# Single Substitutions in a Minibinder for an HrtA-Type ATPase

## The target and its site

The target was a putative hemin import ATP-binding protein, HrtA, from Actinomycetota; the sequence used may be a single domain of it. Proteins of this family use ATP to power transport across membranes.

Target sequence: MPALQLRNVRKTYQSGDSEIVALDHANLEVPDDEILALIGPSGSGKTTLLSIAGGLLSPSEGNVVVGGHDITEYSAKDLTRFRREEVGFVFQTVNLVPFLTARENIMVAAELAGRGSEKAARARADQLLEELGLARRADNLPAQLSGGERQRVAIGRALMNEPKLILVDEPTSALDTKLGNQVMELIVGEVKSRKTAAIIVTHDTRMVHYADRTVSITDGVLAA

The site combined charge with grease. On one side, target helices presented Lys77, Thr80, Arg83 and Arg84. On the other lay a hydrophobic patch: Val97, Pro98, Phe99 and Leu100 in a loop, with Val108, Ala109, Leu112 and Ala113 on a helix beside it. Target Leu56, Phe89 and Phe91 added more hydrophobic surface, while Asn95, Glu111 and Arg157 were polar or charged.

The binder was a 64-residue helical minibinder.

Starting design: MDIVDKFIEYMRKNYSDDPNYKKLEKVLKKFKENRDGMTEEEVRETADEIVWIFSGLSVYDKLQ

This is the structural model for those sequences.
Amino acid sequence: MPALQLRNVRKTYQSGDSEIVALDHANLEVPDDEILALIGPSGSGKTTLLSIAGGLLSPSEGNVVVGGHDITEYSAKDLTRFRREEVGFVFQTVNLVPFLTARENIMVAAELAGRGSEKAARARADQLLEELGLARRADNLPAQLSGGERQRVAIGRALMNEPKLILVDEPTSALDTKLGNQVMELIVGEVKSRKTAAIIVTHDTRMVHYADRTVSITDGVLAA
Amino acid sequence: MDIVDKFIEYMRKNYSDDPNYKKLEKVLKKFKENRDGMTEEEVRETADEIVWIFSGLSVYDKLQ
């Protein structure tokens, strides 16, 4: 059973008197343990595809299946639970909760999902911080962290609830090559160590080699 | 009404029947306790982040 399946997904928007087709009957399967790179020019539908896969946006037609569950017709409340429990989002720009330490910023994802004991949440958050090279920063507030350190805390938060699907939108576009590689290696490590799947949207060809497979998208149409 | 109080009321109205709402209330209480040290921009960004972590949505623009 694939971690993600898009079945004839179409997404349209009304623009004046005309219809804009953002995705045109997209079909995609991403199995567990696969990292897929999604590449294409600006405006090609990459963000629309990620948003639909993550339950942020409903398709106009077709079906979205995550972890064997068709989420297409989920209520707003069911989608809220789905995103909280099953999806990890990693964005280019990151904000942390400024009154929570690095550890607490990661732990709050589990707390708000009602996931596990506080002791188990702390142990996992500390493990994630160790893997992120931030063990010595665990008790620091975001104001005491560099931009790159804050981004790595946000990655830990996205991974905290052991999501079935990790969606990564241009995570390295504002980073130097060294930090970008570190971020990608951490994401890859988590995906490979836990039977998860990832879609990584990037235009950075240096980062594409981290993926198991590359799919291009042009004008809303997927091509292998 | 302060923007944090407005945000807390919004979260109560929209999520009070969520089974994890009591956990959210703890975070909201801490937010209110730390309000005085934050600029209005920091408050808006923090509120958006809390909503994002809890629901995957942004709600700050709706509070204005």

In the starting model, binder Asp17 and Asp18 formed salt bridges with target Lys77 and Arg84, and binder Glu49 formed one with Arg157. Binder Lys30, Phe31 and Asn34 lay against Phe99, and Trp52 reached Leu56, Phe89 and Phe91. Structures and outcomes alike were computed by a prediction model; nobody measured binding.

Each candidate below carried one substitution and was compared with the parent, the best design up to that point.

## G56Q

The first candidate replaced Gly56, in the loop after the binder's third helix, with glutamine. Predicted binding was sharply reduced, and the parent was kept. Gly56 had made only slight contact with target Leu56 and Arg83. With glutamine there, the model no longer placed the binder on the target with any confidence, so there were no new contacts to interpret. Glycine has no side chain, and a likely reason is that this tight spot had little room for a long one.

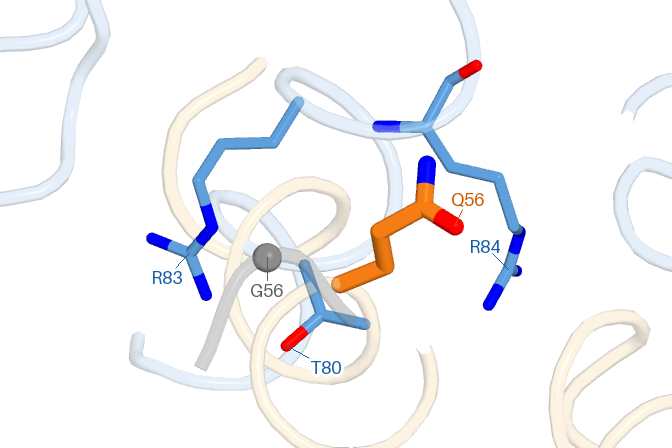
Close-up of G56Q laid onto the earlier design's pose, with the old residue in gray, the new side chain in orange and target residues Thr80, Arg83 and Arg84 in blue. Throughout, dashed lines are the polar contacts of just the one model drawn; the discussion ignores those that don't recur across predictions.

## T39S

In the next candidate, Thr39, in the loop between the second and third helices, became serine. Predicted binding was essentially unchanged, and the parent stayed in place. Neither residue had a steady contact with the target. The modelled pose shifted somewhat, and binder Lys30 picked up contact with target Leu100, but this brought no clear gain. The substitution was itself mild, since serine keeps threonine's hydroxyl and loses only a methyl group.

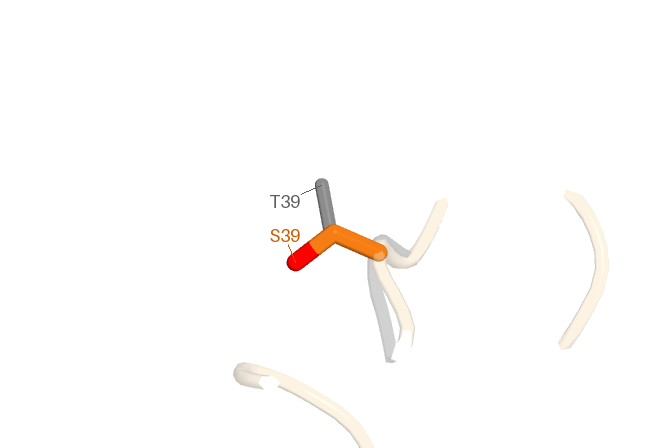
Close-up of T39S, where no target residue is close enough to be drawn.

## L24F

Here Leu24, on the second helix, was exchanged for phenylalanine. The model predicted reduced binding, so the parent was retained. Both side chains rested on target Leu112, which means the local contact survived. The pose moved, however, bringing binder Thr46 against Phe99 and binder Tyr60 against Ser51 of the target. Those additions did not make up for the change. Perhaps the bulkier aromatic ring fitted less comfortably than leucine beside Leu112.

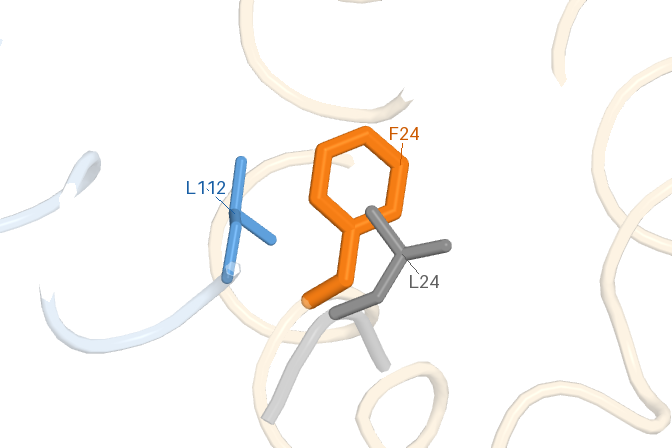
Close-up of L24F beside target residue Leu112.

## F31L

This candidate put leucine in place of Phe31, which sat on the second helix facing the target's hydrophobic loop. Predicted binding was improved, and F31L was carried forward into the new parent. Phenylalanine had packed against target Phe99, and leucine did the same. The pose also adjusted: binder Val27 now met Leu112, and binder Ile53 met Ala109. One plausible reading is that the smaller side chain kept the greasy contact with Phe99 while letting the neighboring residues settle closer.

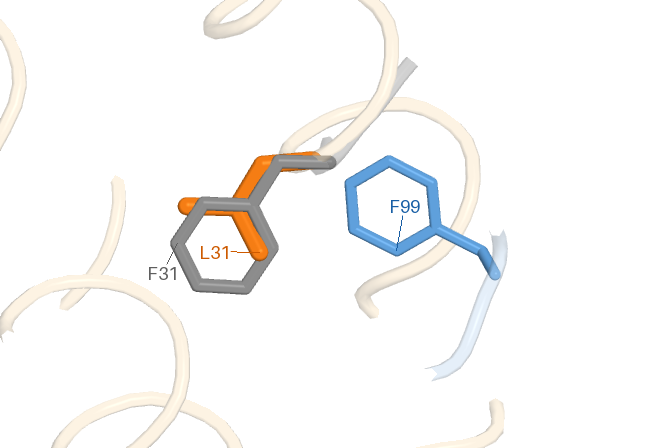
Close-up of F31L beside target residue Phe99.

## L57T

Leu57, in the loop following the third helix, was changed to threonine. This substitution was predicted to boost binding, and it joined F31L in the parent. Leucine had lain against target Arg83; threonine only grazed it. The design therefore improved while losing contact at this position. Leucine is hydrophobic and arginine is charged, so a smaller, more polar residue may simply have been the better neighbor there.

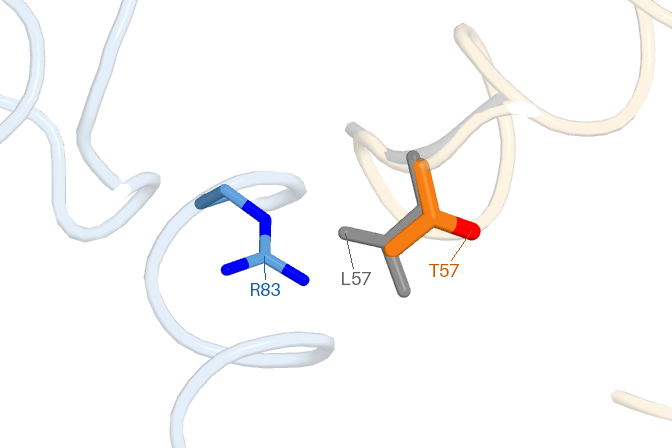
Close-up of L57T beside target residue Arg83.

## V27N

At Val27, on the second helix, the candidate introduced asparagine. Predicted binding was greatly reduced, and the parent was left as it was. Valine had made light contact with target Phe99, Val108 and Leu112, whereas asparagine held no steady contact at all. The pose shifted too, and the binder gave up Asn20's packing on Ala113, Leu24's on Leu112 and Ser55's on Thr80. The probable cause is polarity: asparagine offers little to a hydrophobic surface that suited valine.

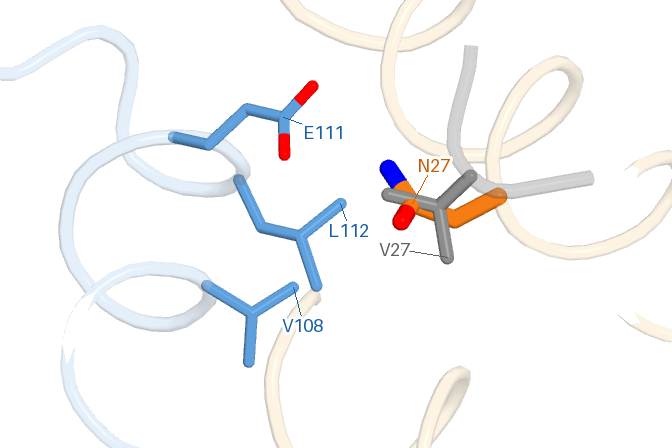
Close-up of V27N near target residues Val108, Glu111 and Leu112.

## D17N

Asp17, in the loop leading into the second helix, was replaced by asparagine, a side chain of nearly the same size but without the charge. Predicted binding stayed about the same, and the parent was not replaced. Aspartate had formed a salt bridge with target Lys77; asparagine merely brushed against that lysine. Losing an ion pair would be expected to cost something, yet the model registered no clear penalty. This particular pair may have contributed little to the prediction.

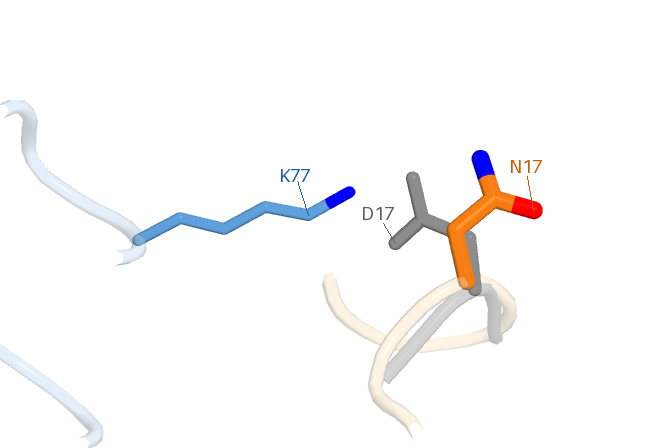
Close-up of D17N beside target residue Lys77.

## K30R

Lys30, on the second helix, became arginine, which kept the positive charge on a larger side chain. Predicted binding was improved, and the parent now held F31L, L57T and K30R. Both lysine and arginine packed on target Phe99. Around them, binder Lys23 gained contact with Gly114, Val27 with Val108, and Thr46 with Val97. In exchange, Glu49's packing on Arg157 and Ser55's on Thr80 were lost, although Glu49 kept its salt bridge. Arginine's broad, flat end group may have covered the aromatic ring of Phe99 better than lysine did.

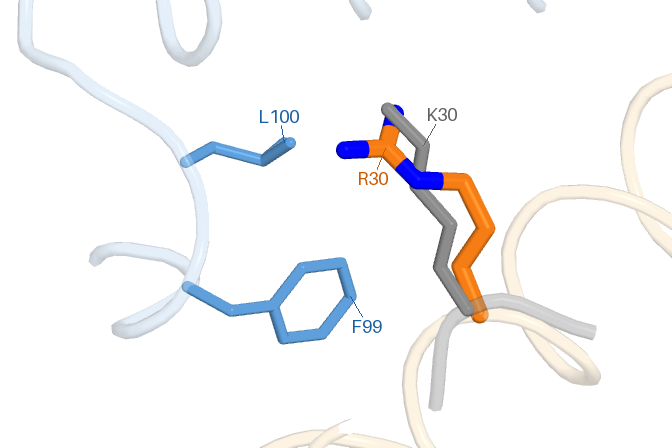
Close-up of K30R near target residues Phe99 and Leu100.

## K23A

In this candidate Lys23, on the second helix, was cut back to alanine. Binding was predicted to be reduced, and the parent was kept. Lysine had packed on target Gly114, while alanine touched Glu111 instead. Elsewhere, binder Asn20 gained contact with Arg84 and Glu49 regained packing on Arg157, but Ile50 lost its contact with Val97. Alanine is short and uncharged, so it could replace neither lysine's reach nor its positive charge near the acidic Glu111, which may account for the decline.

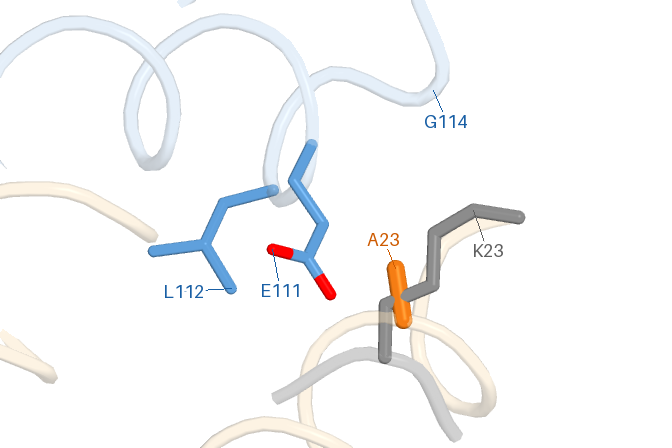
Close-up of K23A near target residues Glu111, Leu112 and Gly114.

## N20G

Asn20, in the loop just before the second helix, was substituted with glycine. The outcome was a large predicted loss of binding, and the parent did not change. The asparagine side chain had hydrogen-bonded to the backbone of target Ala113 and packed on Leu112 and Ala113. Glycine kept only a faint touch on Leu112. Some contacts appeared elsewhere, including a hydrogen bond from binder Arg30 to the backbone of Phe99, while Lys23, Val27 and Thr46 lost theirs with Gly114, Val108 and Val97. The simplest inference is that glycine, having no side chain, could not replace the hydrogen bond.

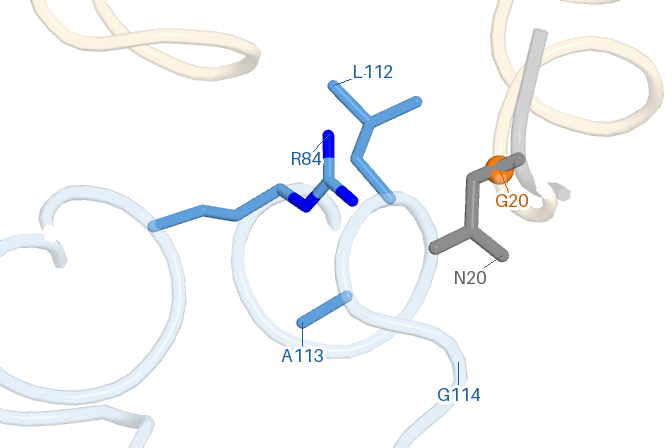
Close-up of N20G near target residues Arg84, Leu112, Ala113 and Gly114.

## R44K

Arg44, on the third helix, was exchanged for lysine, another positively charged residue. Predicted binding was reduced, and the parent remained in use. Neither side chain had a steady contact with the target, and no other contact was seen to change. The interface therefore does not explain this result. An effect within the binder itself is possible, but the contacts cannot show one.

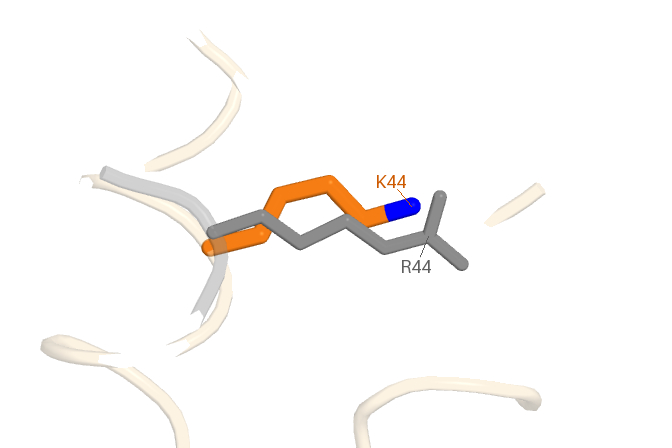
Close-up of R44K, where no target residue is close enough to be drawn.

## S55N

Ser55, near the end of the third helix, was changed to asparagine. Binding was predicted to fall sharply, so the parent was retained. The hydrogen bond from the binder's backbone at this position to target Arg83 was preserved, and asparagine added packing on Thr80. Binder Arg30 even gained a salt bridge with Glu104. Against that, Val27 lost Val108, while Thr46 and Ile50 both lost Val97. The larger side chain may have disturbed a close fit, at the expense of the hydrophobic contacts.

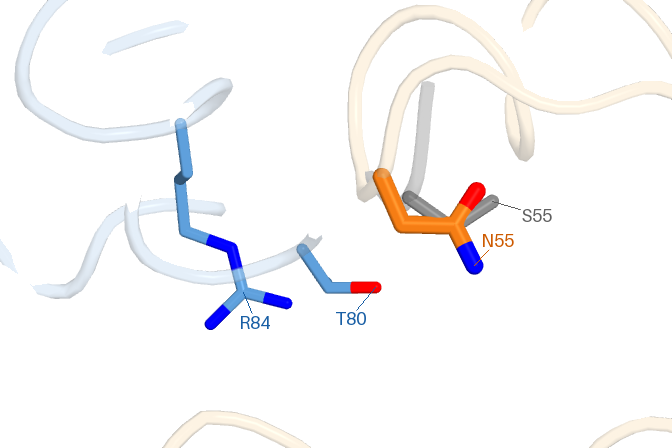
Close-up of S55N near target residues Thr80 and Arg84.

## T46M

Thr46, on the third helix, gave way to methionine, a longer and more hydrophobic residue. Predicted binding was greatly reduced, and the parent stood. Threonine had packed on target Val97 and Pro98; methionine touched both and Phe99 as well. More local contact thus came with a worse prediction. At the same time, binder Lys23, Val27 and Ile50 lost their contacts with Gly114, Val108 and Val97. Methionine's extra length may have been too much for the space that threonine filled.

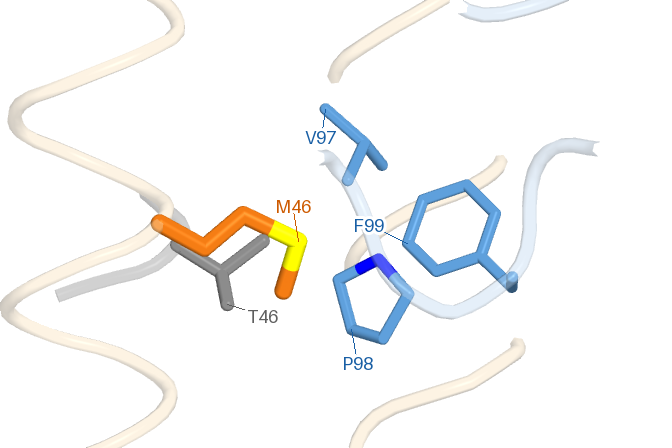
Close-up of T46M near target residues Val97, Pro98 and Phe99.

## D18Q

This candidate replaced Asp18, in the loop before the second helix, with glutamine, which is longer and uncharged. Predicted binding was sharply reduced, and the parent was kept. Aspartate had formed a salt bridge with target Arg84. Glutamine instead packed on Lys77 and Thr80, and its side chain hydrogen-bonded to the backbone of Lys77. Binder Asn20, Lys23 and Val27 lost contacts with Ala113, Gly114 and Val108. Removing a negative charge from such a positively charged part of the target is the likeliest reason for the drop.

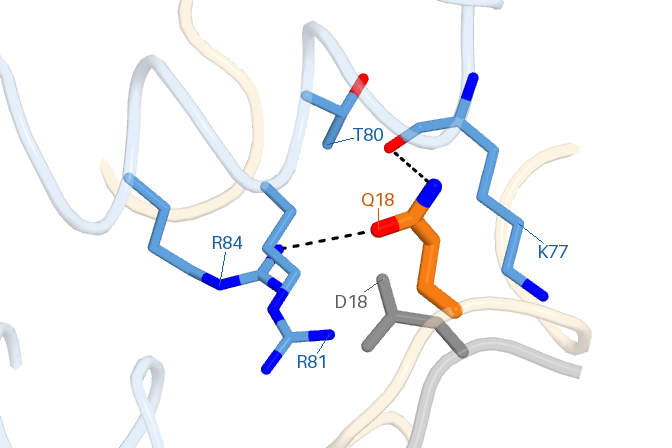
Close-up of D18Q near target residues Lys77, Thr80, Arg81 and Arg84.

## S55K

Position 55 was revisited, this time with lysine in place of serine. The substitution was predicted to diminish binding, and the parent was unchanged. As with asparagine, the backbone hydrogen bond to target Arg83 persisted and the new side chain packed on Thr80. Neither feature rescued the prediction. Both replacements were larger than serine, which suggests that a small residue suited this position.

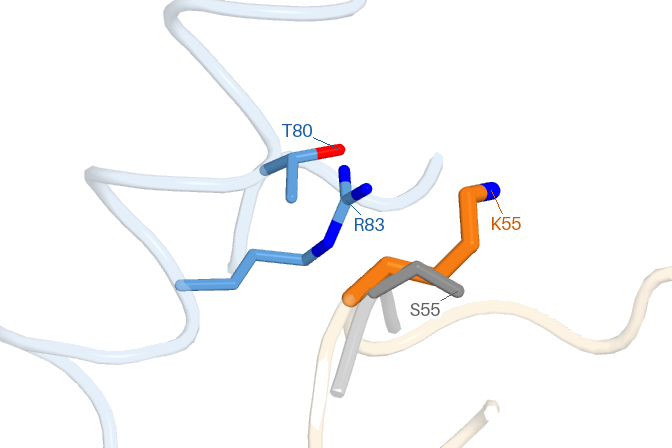
Close-up of S55K near target residues Thr80 and Arg83.

## E49D

Glu49, on the third helix, was shortened to aspartate with its negative charge intact. Predicted binding was greatly reduced, and the parent was not replaced. Both residues packed on target Asn95 and formed a salt bridge with Arg157, so the direct contacts looked alike. What disappeared was binder Lys23's contact with Gly114 and Ile50's with Val97. Aspartate's shorter side chain may have held the ion pair only by unsettling its surroundings.

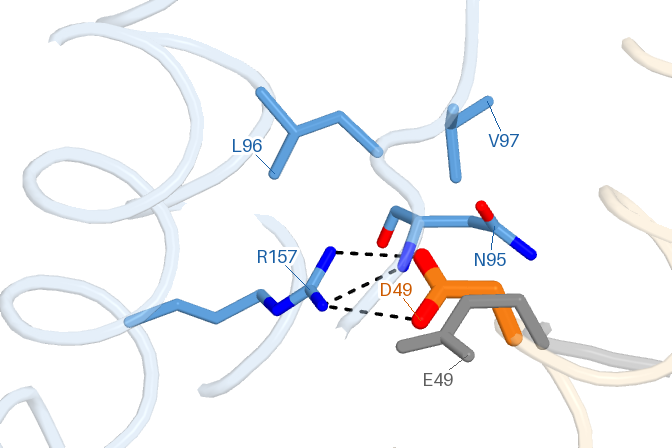
Close-up of E49D near target residues Asn95, Leu96, Val97 and Arg157.

## The final design

The best design overall was the parent carrying F31L, L57T and K30R. Its predicted binding was far better than that of the starting design, and its interface was modelled with confidence.

Final design: MDIVDKFIEYMRKNYSDDPNYKKLEKVLKRLKENRDGMTEEEVRETADEIVWIFSGTSVYDKLQ

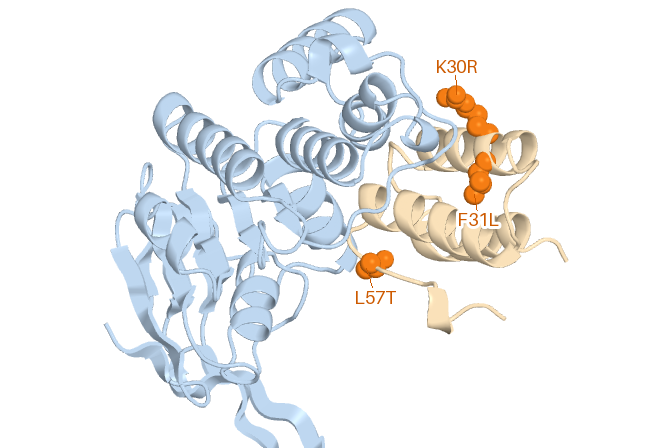
The whole final complex, with the target in pale blue, the binder in pale orange and the side chains that differ from the start as orange spheres.

## What this target wants from a binder

The predictions favor a binder that matches the site's two characters. Toward the hydrophobic patch, the second helix should present compact, greasy side chains: leucine at 24 and 31, and valine at 27, where polar asparagine did badly. Arginine at 30 was preferred to lysine against target Phe99. On the third helix, threonine at 46 was favored over methionine even though methionine touched more of the target.

Toward the basic side, a negative charge at 18 appears valuable opposite Arg84, while the one at 17 seems dispensable. Glutamate at 49 was favored opposite Arg157, and the shorter aspartate was not an equal substitute. Asn20 earned its place with a side chain that could bond to the backbone of Ala113, and lysine at 23 was preferred to alanine.

Near Arg83, the predictions favor restraint: glycine at 56, serine at 55, and threonine rather than leucine at 57. Bulk is best avoided at 55 and 56. Contact counts alone were a poor guide, since several candidates gained contacts yet were predicted to bind less well. Some doubt remains, because shifts elsewhere in the interface accompanied many of these substitutions, and the preference for arginine at 44 has no explanation in the contacts.